Nanobody design against an Acidobacteriota Rieske 2Fe-2S domain-containing protein

The surface that the nanobody covered on this Rieske 2Fe-2S domain-containing protein was made of short strands and the loops beside them. It offered tryptophan, tyrosine, histidine and proline rings, interspersed with small aliphatic, polar and charged side chains. All structures and binding effects described here were computed, and none was measured.

Target sequence: MVRVTTLTSLPPGTMIPATIDGKDLVICNDQGTVHAFDGLCPHRNGPLWQGNFVDGRIVCPWHAWEFRCDKGCLDYNSDITLTRYPVVIQGDDVFVDA

Starting nanobody sequence: QVQLQESGGGLVQAGGSLRLSCAASGTTISDSTLGWYRQAPGKEREFVAAILDERYIFYADSVKGRFTISRDNAKNTVYLQMNSLKPEDTAVYYCAVKSFDRRLREFYAYWGQGTQVTVSS

The predicted pose of the binder on its target:
């Protein structure tokens, strides 16, 4: 488990990049719940950490594919998923197991 | 400056068909995510159909097999063909054109004003 951020630095409605052992991740806070995903878009490996976070959705900067932070899937089809990593919160600290 | 104009809504009997159109101005639809959404009274807006990246097409389970999304790039227009309509399809239907501007690193979503579809039993 690696500490990647604090809750103070990841308020609801925001997304940040993280790197663990050379893997680029996205960490998003959807209405107070924190989720961590692989940073590569399943479409064509677009860098999700360079995209936007809008209304609970991670938006890929290459082709604007939208992924739900809460469900870890494409907004338009739940069968298209992101790789999810476990998150543990201890106090203000956010830990991710990637 | 970007405007989306829906048309083709109306009152139809259950089992009938309607074709919605969404004409875009101030932007081109060719490289955008194109979508149809709907909102019934007292409910949240829900996804209906989308074309992603010019060729990936998705439908909500509730409309799959009955509705068809399409586009005409020359007319800068998105369509929704709705067949075998049911009373539960009654809603205001909205089109959306969405894109990511890589230069500005910003996601844009433009919405139409909506068109009413009412399906009587």
């Amino acid at each position: 488990m690696v500490r990647v951020t604090t809750l103070t630095s990841l308020p609801p409605g925001t997304m940040i990049p993280a790197t663990i052992d050379g893997k680029d991740l996205v960490i998003c806070n959807d209405q107070g719940t924190v989720h961590a995903f692989d940073g590569l878009c399943p479409h064509r490996n677009g860098p999700l950490w360079q995209g936007n976070f809008v209304d609970g959705r991670i938006v890929c900067p290459w082709h604007a594919w939208e992924f739900r932070c809460d469900k870890g899937c494409l907004d338009y089809n739940s069968d298209i998923t992101l790789t999810r990593y476990p998150v543990v919160i201890q106090g203000d600290d956010v830990f991710v197991d990637a | 400056q970007v405007q989306l104009q829906e048309s083709g809504g109306g009152l139809v009997q259950a089992g009938g068909s309607l074709r919605l159109s969404c004409a875009a101005s101030g932007t081109t639809i060719s490289d955008s995510t194109l979508g149809w959404y709907r909102q019934a009274p007292g409910k949240e807006r829900e996804f209906v159909a989308a074309i992603l990246d010019e060729r990936y097409i998705f439908y909500a389970d509730s409309v799959k097999g009955r509705f068809t999304i399409s586009r005409d790039n020359a007319k800068n227009t998105v369509y929704l063909q709705m067949n075998s309509l049911k009373p539960e399809d009654t809603a205001v239907y909205y089109c959306a054109v969405k894109s990511f501007d890589r230069r500005l690193r910003e996601f844009y979503a433009y919405w139409g004003q909506g068109t009413q579809v009412t399906v009587s039993s």

Residues are numbered sequentially along each chain, without an antibody numbering scheme. In the starting model, the binder's CDR2 and nearby framework gathered around target Tyr76 and reached Trp65, Leu74 and His43. CDR3 lay across target Asn52 and the stretch from Val59 to Glu66. Each variant carried one change to the binder and was compared with the parent sequence, meaning the best design up to that point.

The Arg102Val variant was scored against the parent sequence, and its predicted binding was worse. Arg102, in CDR3, had packed against target Trp62, whereas valine only grazed target Pro61. A long arginine side chain can lie along an indole ring, and valine was probably too short to replace it. Arginine was kept.

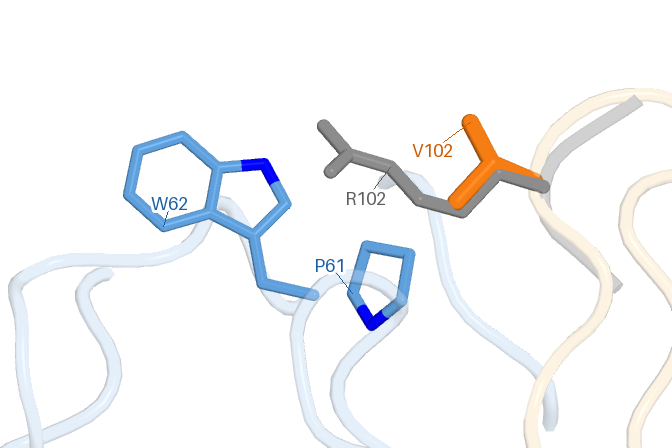
Arg102Val near target Pro61 and Trp62, with the old side chain in gray, the new one in orange and target residues in blue. Dashes in these pictures mark polar contacts in a single prediction; only those that persist from model to model count as bonds in the text.

The Ala50Val variant was built next and was predicted to be the stronger binder. Both residues at this CDR2 position packed against target Tyr76, although binder Thr33 lost its own packing on that ring. The extra methyl groups of valine may have filled the space beside the tyrosine more completely. Val50 entered the parent sequence.

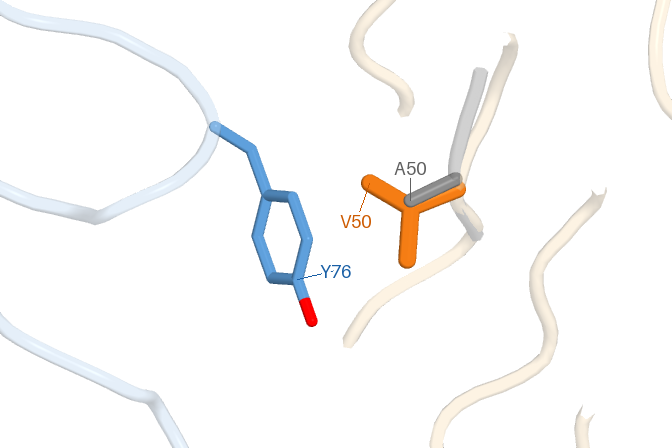
Ala50Val shown with target Tyr76.

Carrying Thr33Val, the modelled complex appeared more stable than that of the parent sequence. In CDR1, threonine had only brushed target His63, Ala64 and Tyr76. Valine packed against Ala64, while binder Tyr56 lost its packing on target His43. Valine has nearly the shape of threonine, with a methyl in place of the hydroxyl, which plausibly suited the nonpolar alanine. This change was also carried forward.

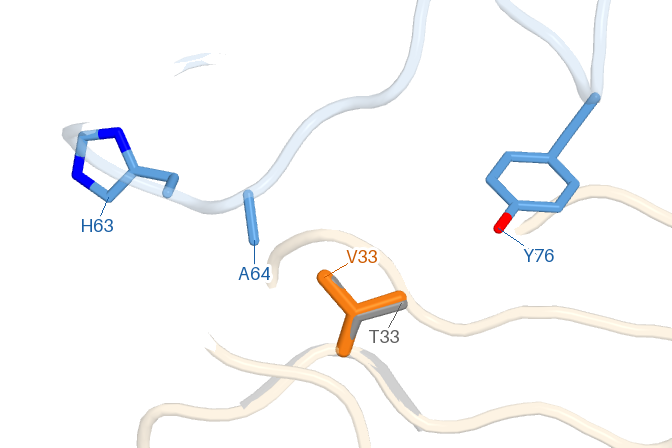
Thr33Val with target His63, Ala64 and Tyr76.

The Phe58Leu variant was expected to bind less tightly than the parent sequence. The CDR2 phenylalanine had spanned target Leu74, Tyr76, Asn77 and Ile80, and leucine retained only Asn77. Framework Tyr37 gained packing on target Tyr76, but this apparently did not make up for removing a broad ring from a largely hydrophobic patch. Phe58 stayed.

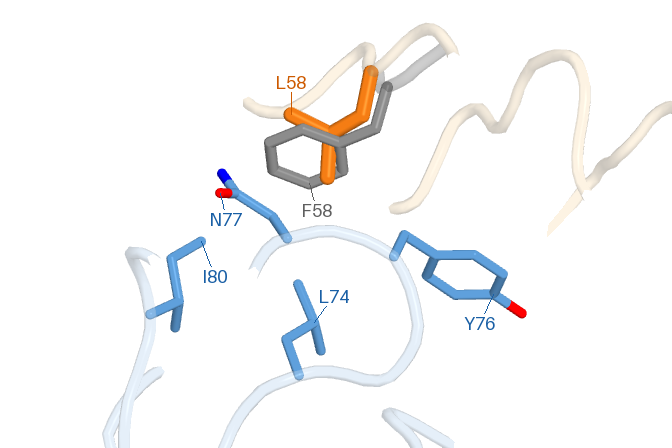
Phe58Leu beside target Leu74, Tyr76, Asn77 and Ile80.

The predicted effect of Phe100Arg on binding was strongly negative. Phe100, in CDR3, had rested on target Gly51, Asn52 and Pro61, of which arginine kept only Pro61. Binder Arg102 also lost a hydrogen bond to the Pro61 backbone, and binder Phe107 lost its packing and backbone hydrogen bond with target Asn52. A flexible, charged side chain seemed to fit this uncharged spot poorly and to unsettle the surrounding loop. The change was discarded.

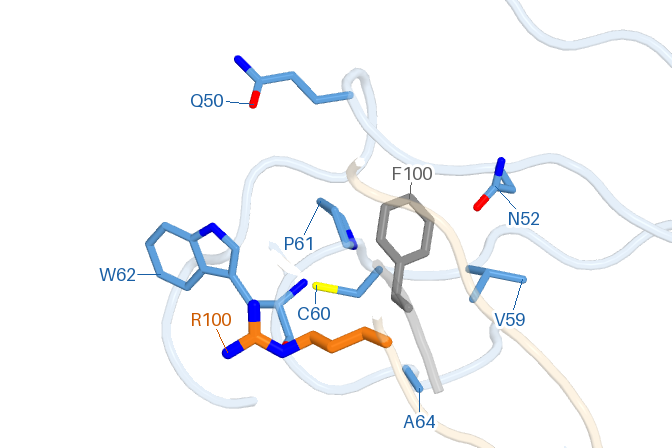
Phe100Arg with target Gln50, Asn52, Val59 to Trp62, and Ala64.

When Val33Leu was compared with the parent sequence, its computed binding was worse. Leucine still packed against target Ala64 and reached Trp65 as well, so lost contacts did not explain the result. The site may have preferred a compact, beta-branched side chain to a longer one. Val33 was retained.

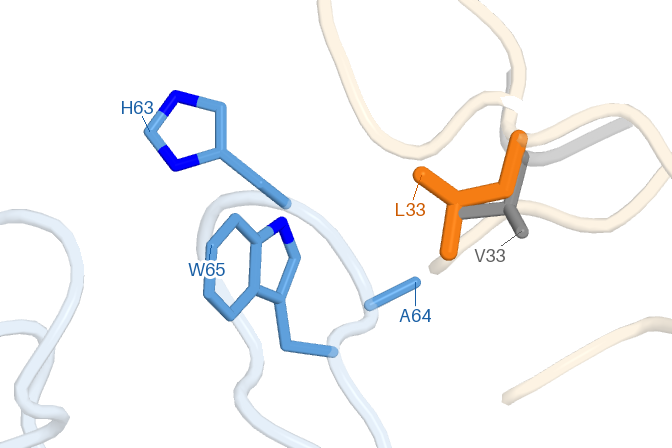
Val33Leu next to target His63, Ala64 and Trp65.

The Arg55Lys variant was predicted to be neither a stronger nor a weaker binder. Arg55, in CDR2, had sat near the like charge of target Arg44, and lysine made no lasting contact with the target. Easing that repulsion brought no evident benefit, perhaps because it had been weak or because lysine kept the positive charge. The parent sequence was unchanged.

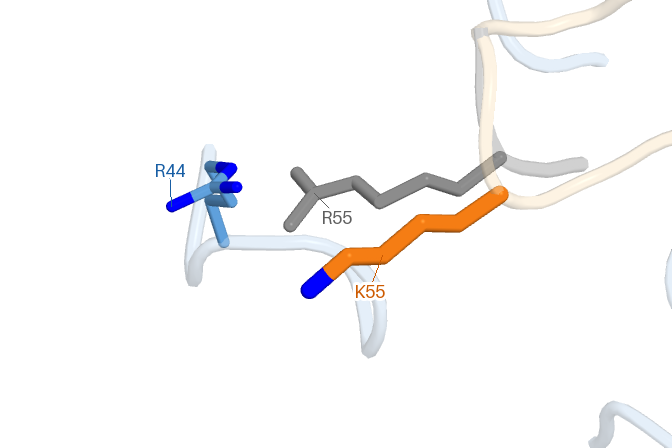
Arg55Lys shown with target Arg44.

With Tyr56Lys, the modelled complex looked less stable. Both side chains at this CDR2 position packed against target Trp65, but binder Lys98 lost its hydrogen bond to target Tyr76. A narrow lysine chain probably covered the indole less well than an aromatic ring did. Tyrosine remained in place.

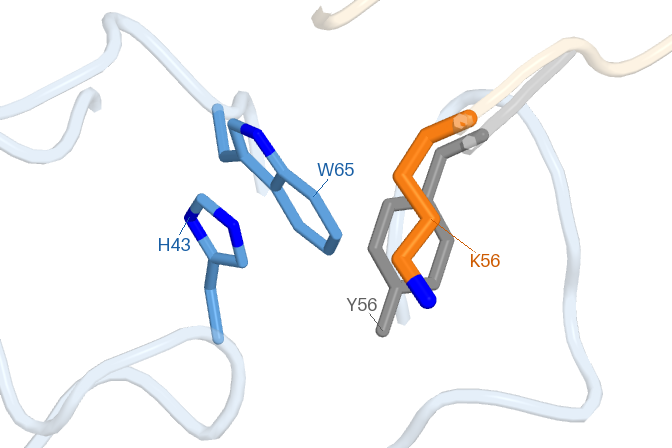
Tyr56Lys near target His43 and Trp65.

The Leu52His variant was expected to bind far less tightly than the parent sequence. Leu52, in CDR2, had nestled against target Trp65, Leu74 and Tyr76. Histidine kept the aromatic neighbors, lost Leu74, and formed hydrogen bonds to target Tyr76 and the His63 backbone. Binder Tyr56 and Phe107 gained packing on target His43 and Val54, respectively. However, binder Tyr37 and Lys98 lost their hydrogen bonds to Tyr76, and binder Asp53 lost its bond to His43. A polar ring in this hydrophobic cluster apparently disrupted more than it added, and leucine was kept.

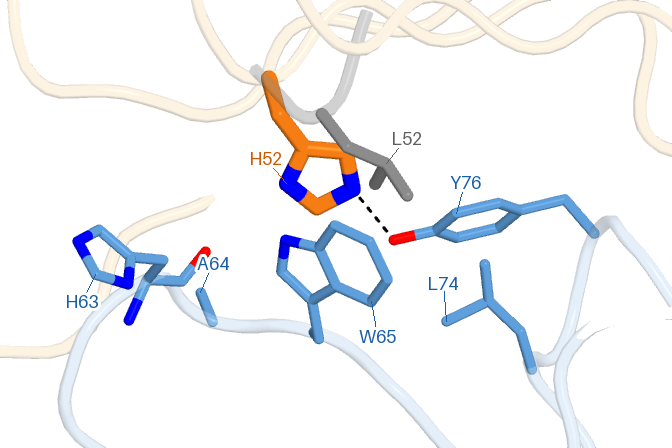
Leu52His among target His63, Ala64, Trp65, Leu74 and Tyr76.

The computed effect of Tyr56Phe was neutral. Phenylalanine packed against target Trp65 as tyrosine had, and binder Arg55 was no longer close to target Arg44. Taken with the lysine variant, this suggested that the ring mattered and the hydroxyl was dispensable. The parent sequence kept Tyr56.

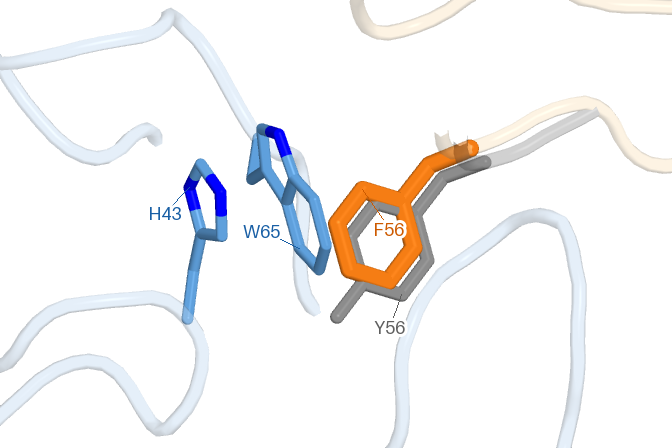
Tyr56Phe with target His43 and Trp65.

The Phe100Gln variant was judged worse than the parent sequence in predicted binding. Glutamine stayed on target Pro61 and hydrogen-bonded to Asn52, but gave up the packing on Gly51 and Asn52. Hydrogen bonds also disappeared between binder Tyr37 and target Tyr76, binder Arg102 and the Pro61 backbone, and the binder Phe107 backbone and Asn52. The new polar contact seemed a poor trade for the flat ring, and the change was dropped.

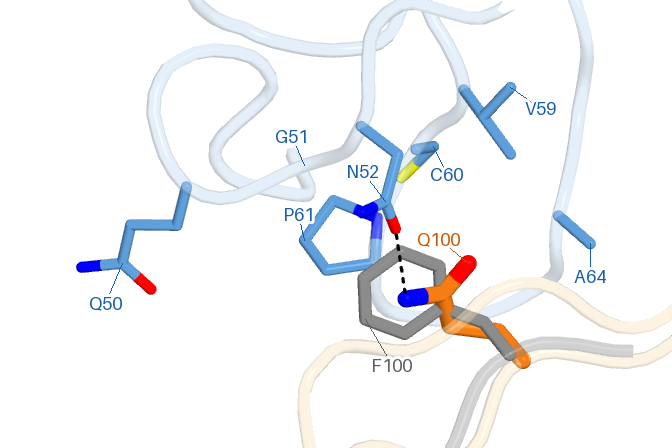
Phe100Gln with target Gln50 to Asn52, Val59 to Pro61, and Ala64.

The Phe100Leu variant, built from the same parent sequence, was predicted to be the weaker binder. Leucine packed on target Pro61, His63 and Ala64, leaving Gly51 and Asn52. Binder Tyr56 regained target His43, while binder Arg102 lost its packing on target Trp62. Hydrophobic character alone was apparently not enough at this position, so Phe100 stayed.

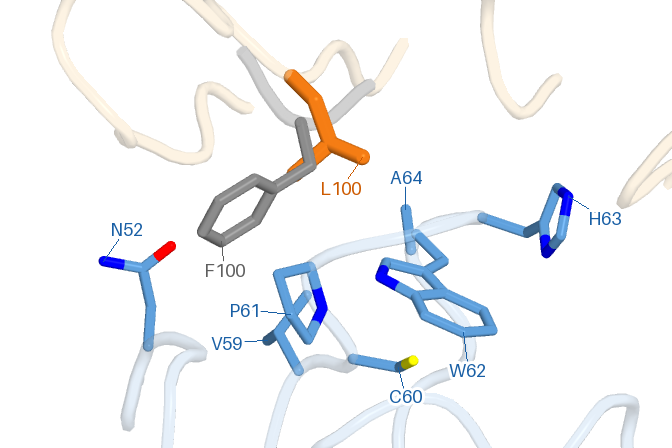
Phe100Leu with target Asn52 and Val59 to Ala64.

The complex carrying Tyr56Pro was modelled as less stable than that of the parent sequence. Proline still touched target Trp65, but the neighboring CDR2 contacts shifted. Binder Asp53 lost its hydrogen bond to target His43 and packed on His63, and binder Arg55 no longer lay near target Arg44. Binder Glu54 gained packing on His43 and a salt bridge with Arg44. Losing the aromatic ring and constraining the backbone probably outweighed these gains. The change was not adopted.

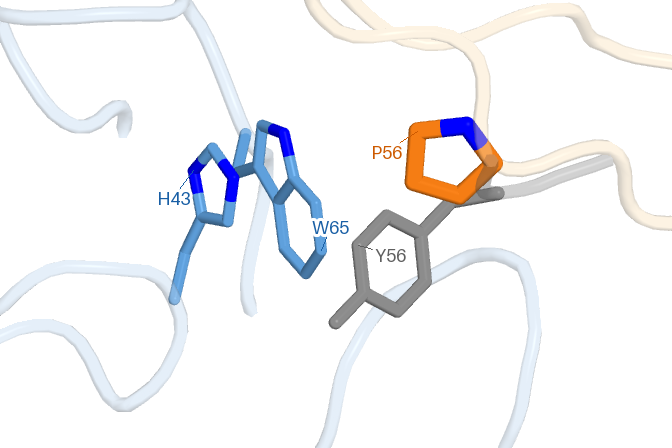
Tyr56Pro beside target His43 and Trp65.

The Ser99Asn variant was expected to bind more tightly than the parent sequence. Serine and asparagine at this CDR3 position each made only glancing contact with target Ala64, so the contacts did not account for the gain. An influence on the shape of the loop was one possibility. Asn99 joined the parent sequence.

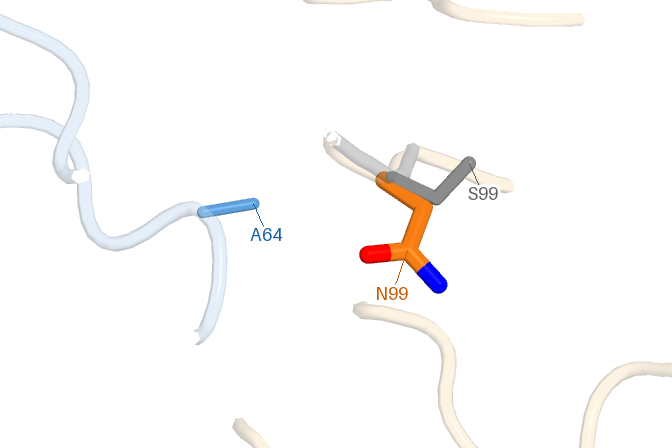
Ser99Asn shown with target Ala64.

The predicted effect of Glu106Tyr was neutral. Both side chains at this CDR3 position merely skimmed target Asn52. The position seemed too peripheral for the exchange of a negative charge for an aromatic ring to matter, and Glu106 was kept.

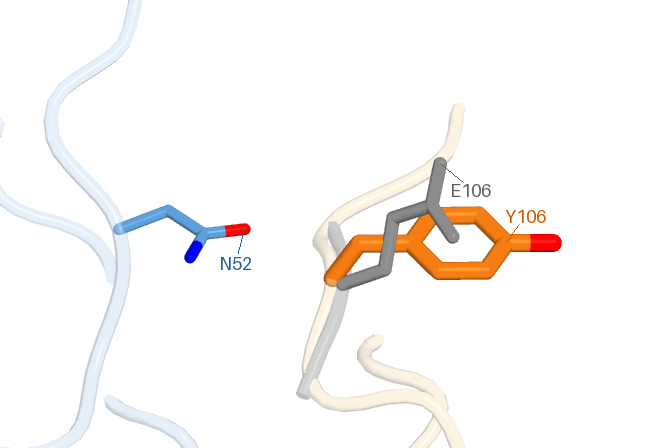
Glu106Tyr near target Asn52.

The Phe100Trp variant was judged about equivalent to the parent sequence in computed binding. Tryptophan preserved the packing on target Gly51, Asn52 and Pro61, which arginine, glutamine and leucine had each partly lost. Binder Arg102 lost its Trp62 packing and its hydrogen bond to the Pro61 backbone, and binder Arg105 lost its backbone hydrogen bond to Asn52. A flat aromatic face thus appeared to suit the site, with no net benefit from a larger one. Phenylalanine remained.

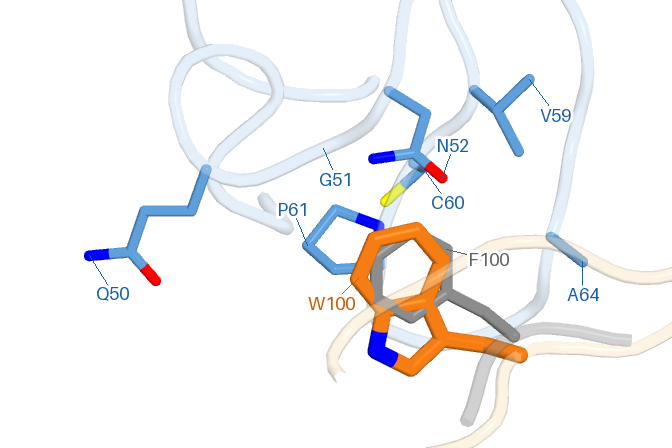
Phe100Trp with target Gln50 to Asn52, Val59 to Pro61, and Ala64.

The best design overall carried Thr33Val/Ala50Val/Ser99Asn. It was predicted to bind far better than the starting nanobody, and its interface was modelled with confidence.

Final nanobody sequence: QVQLQESGGGLVQAGGSLRLSCAASGTTISDSVLGWYRQAPGKEREFVAVILDERYIFYADSVKGRFTISRDNAKNTVYLQMNSLKPEDTAVYYCAVKNFDRRLREFYAYWGQGTQVTVSS

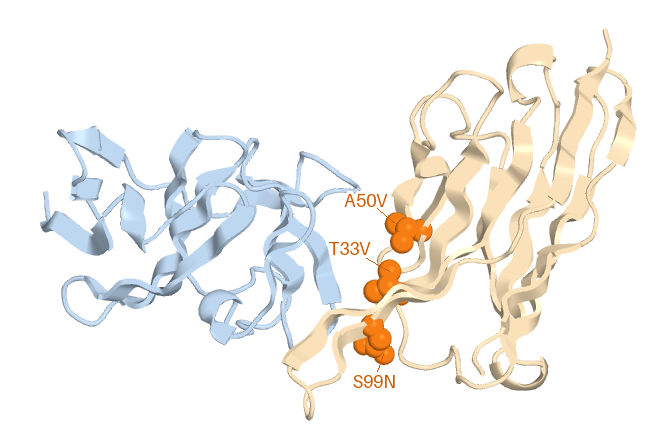
The whole final complex, with the target in pale blue, the binder in pale orange and side chains that differ from the start as orange spheres.

The predictions favored a binder that enclosed target Tyr76 with nonpolar side chains: Val50, Leu52 and the broad ring of Phe58, joined by framework Phe47. Binder Tyr37 and Lys98 supplied hydrogen bonds to that tyrosine, Lys98 also paired with target Glu66, and binder Asp53 bonded to target His43. Target Trp65 was best served by tyrosine or phenylalanine at binder position 56, and target Ala64 by a compact valine at position 33.

In CDR3, the predictions favored an aromatic ring at position 100 over target Gly51, Asn52 and Pro61, a long arginine at 102 against target Trp62, and asparagine over serine at 99. Binder Arg105 and Phe107, which were never varied, held target Asn52 through backbone hydrogen bonds. Positions 55 and 106 tolerated the changes tried. The models argued against histidine at 52, leucine at 33, a short side chain at 102, and removal of the rings at 56, 58 or 100, especially for a charged arginine at 100. New hydrogen bonds or a new salt bridge did not compensate where that packing was compromised.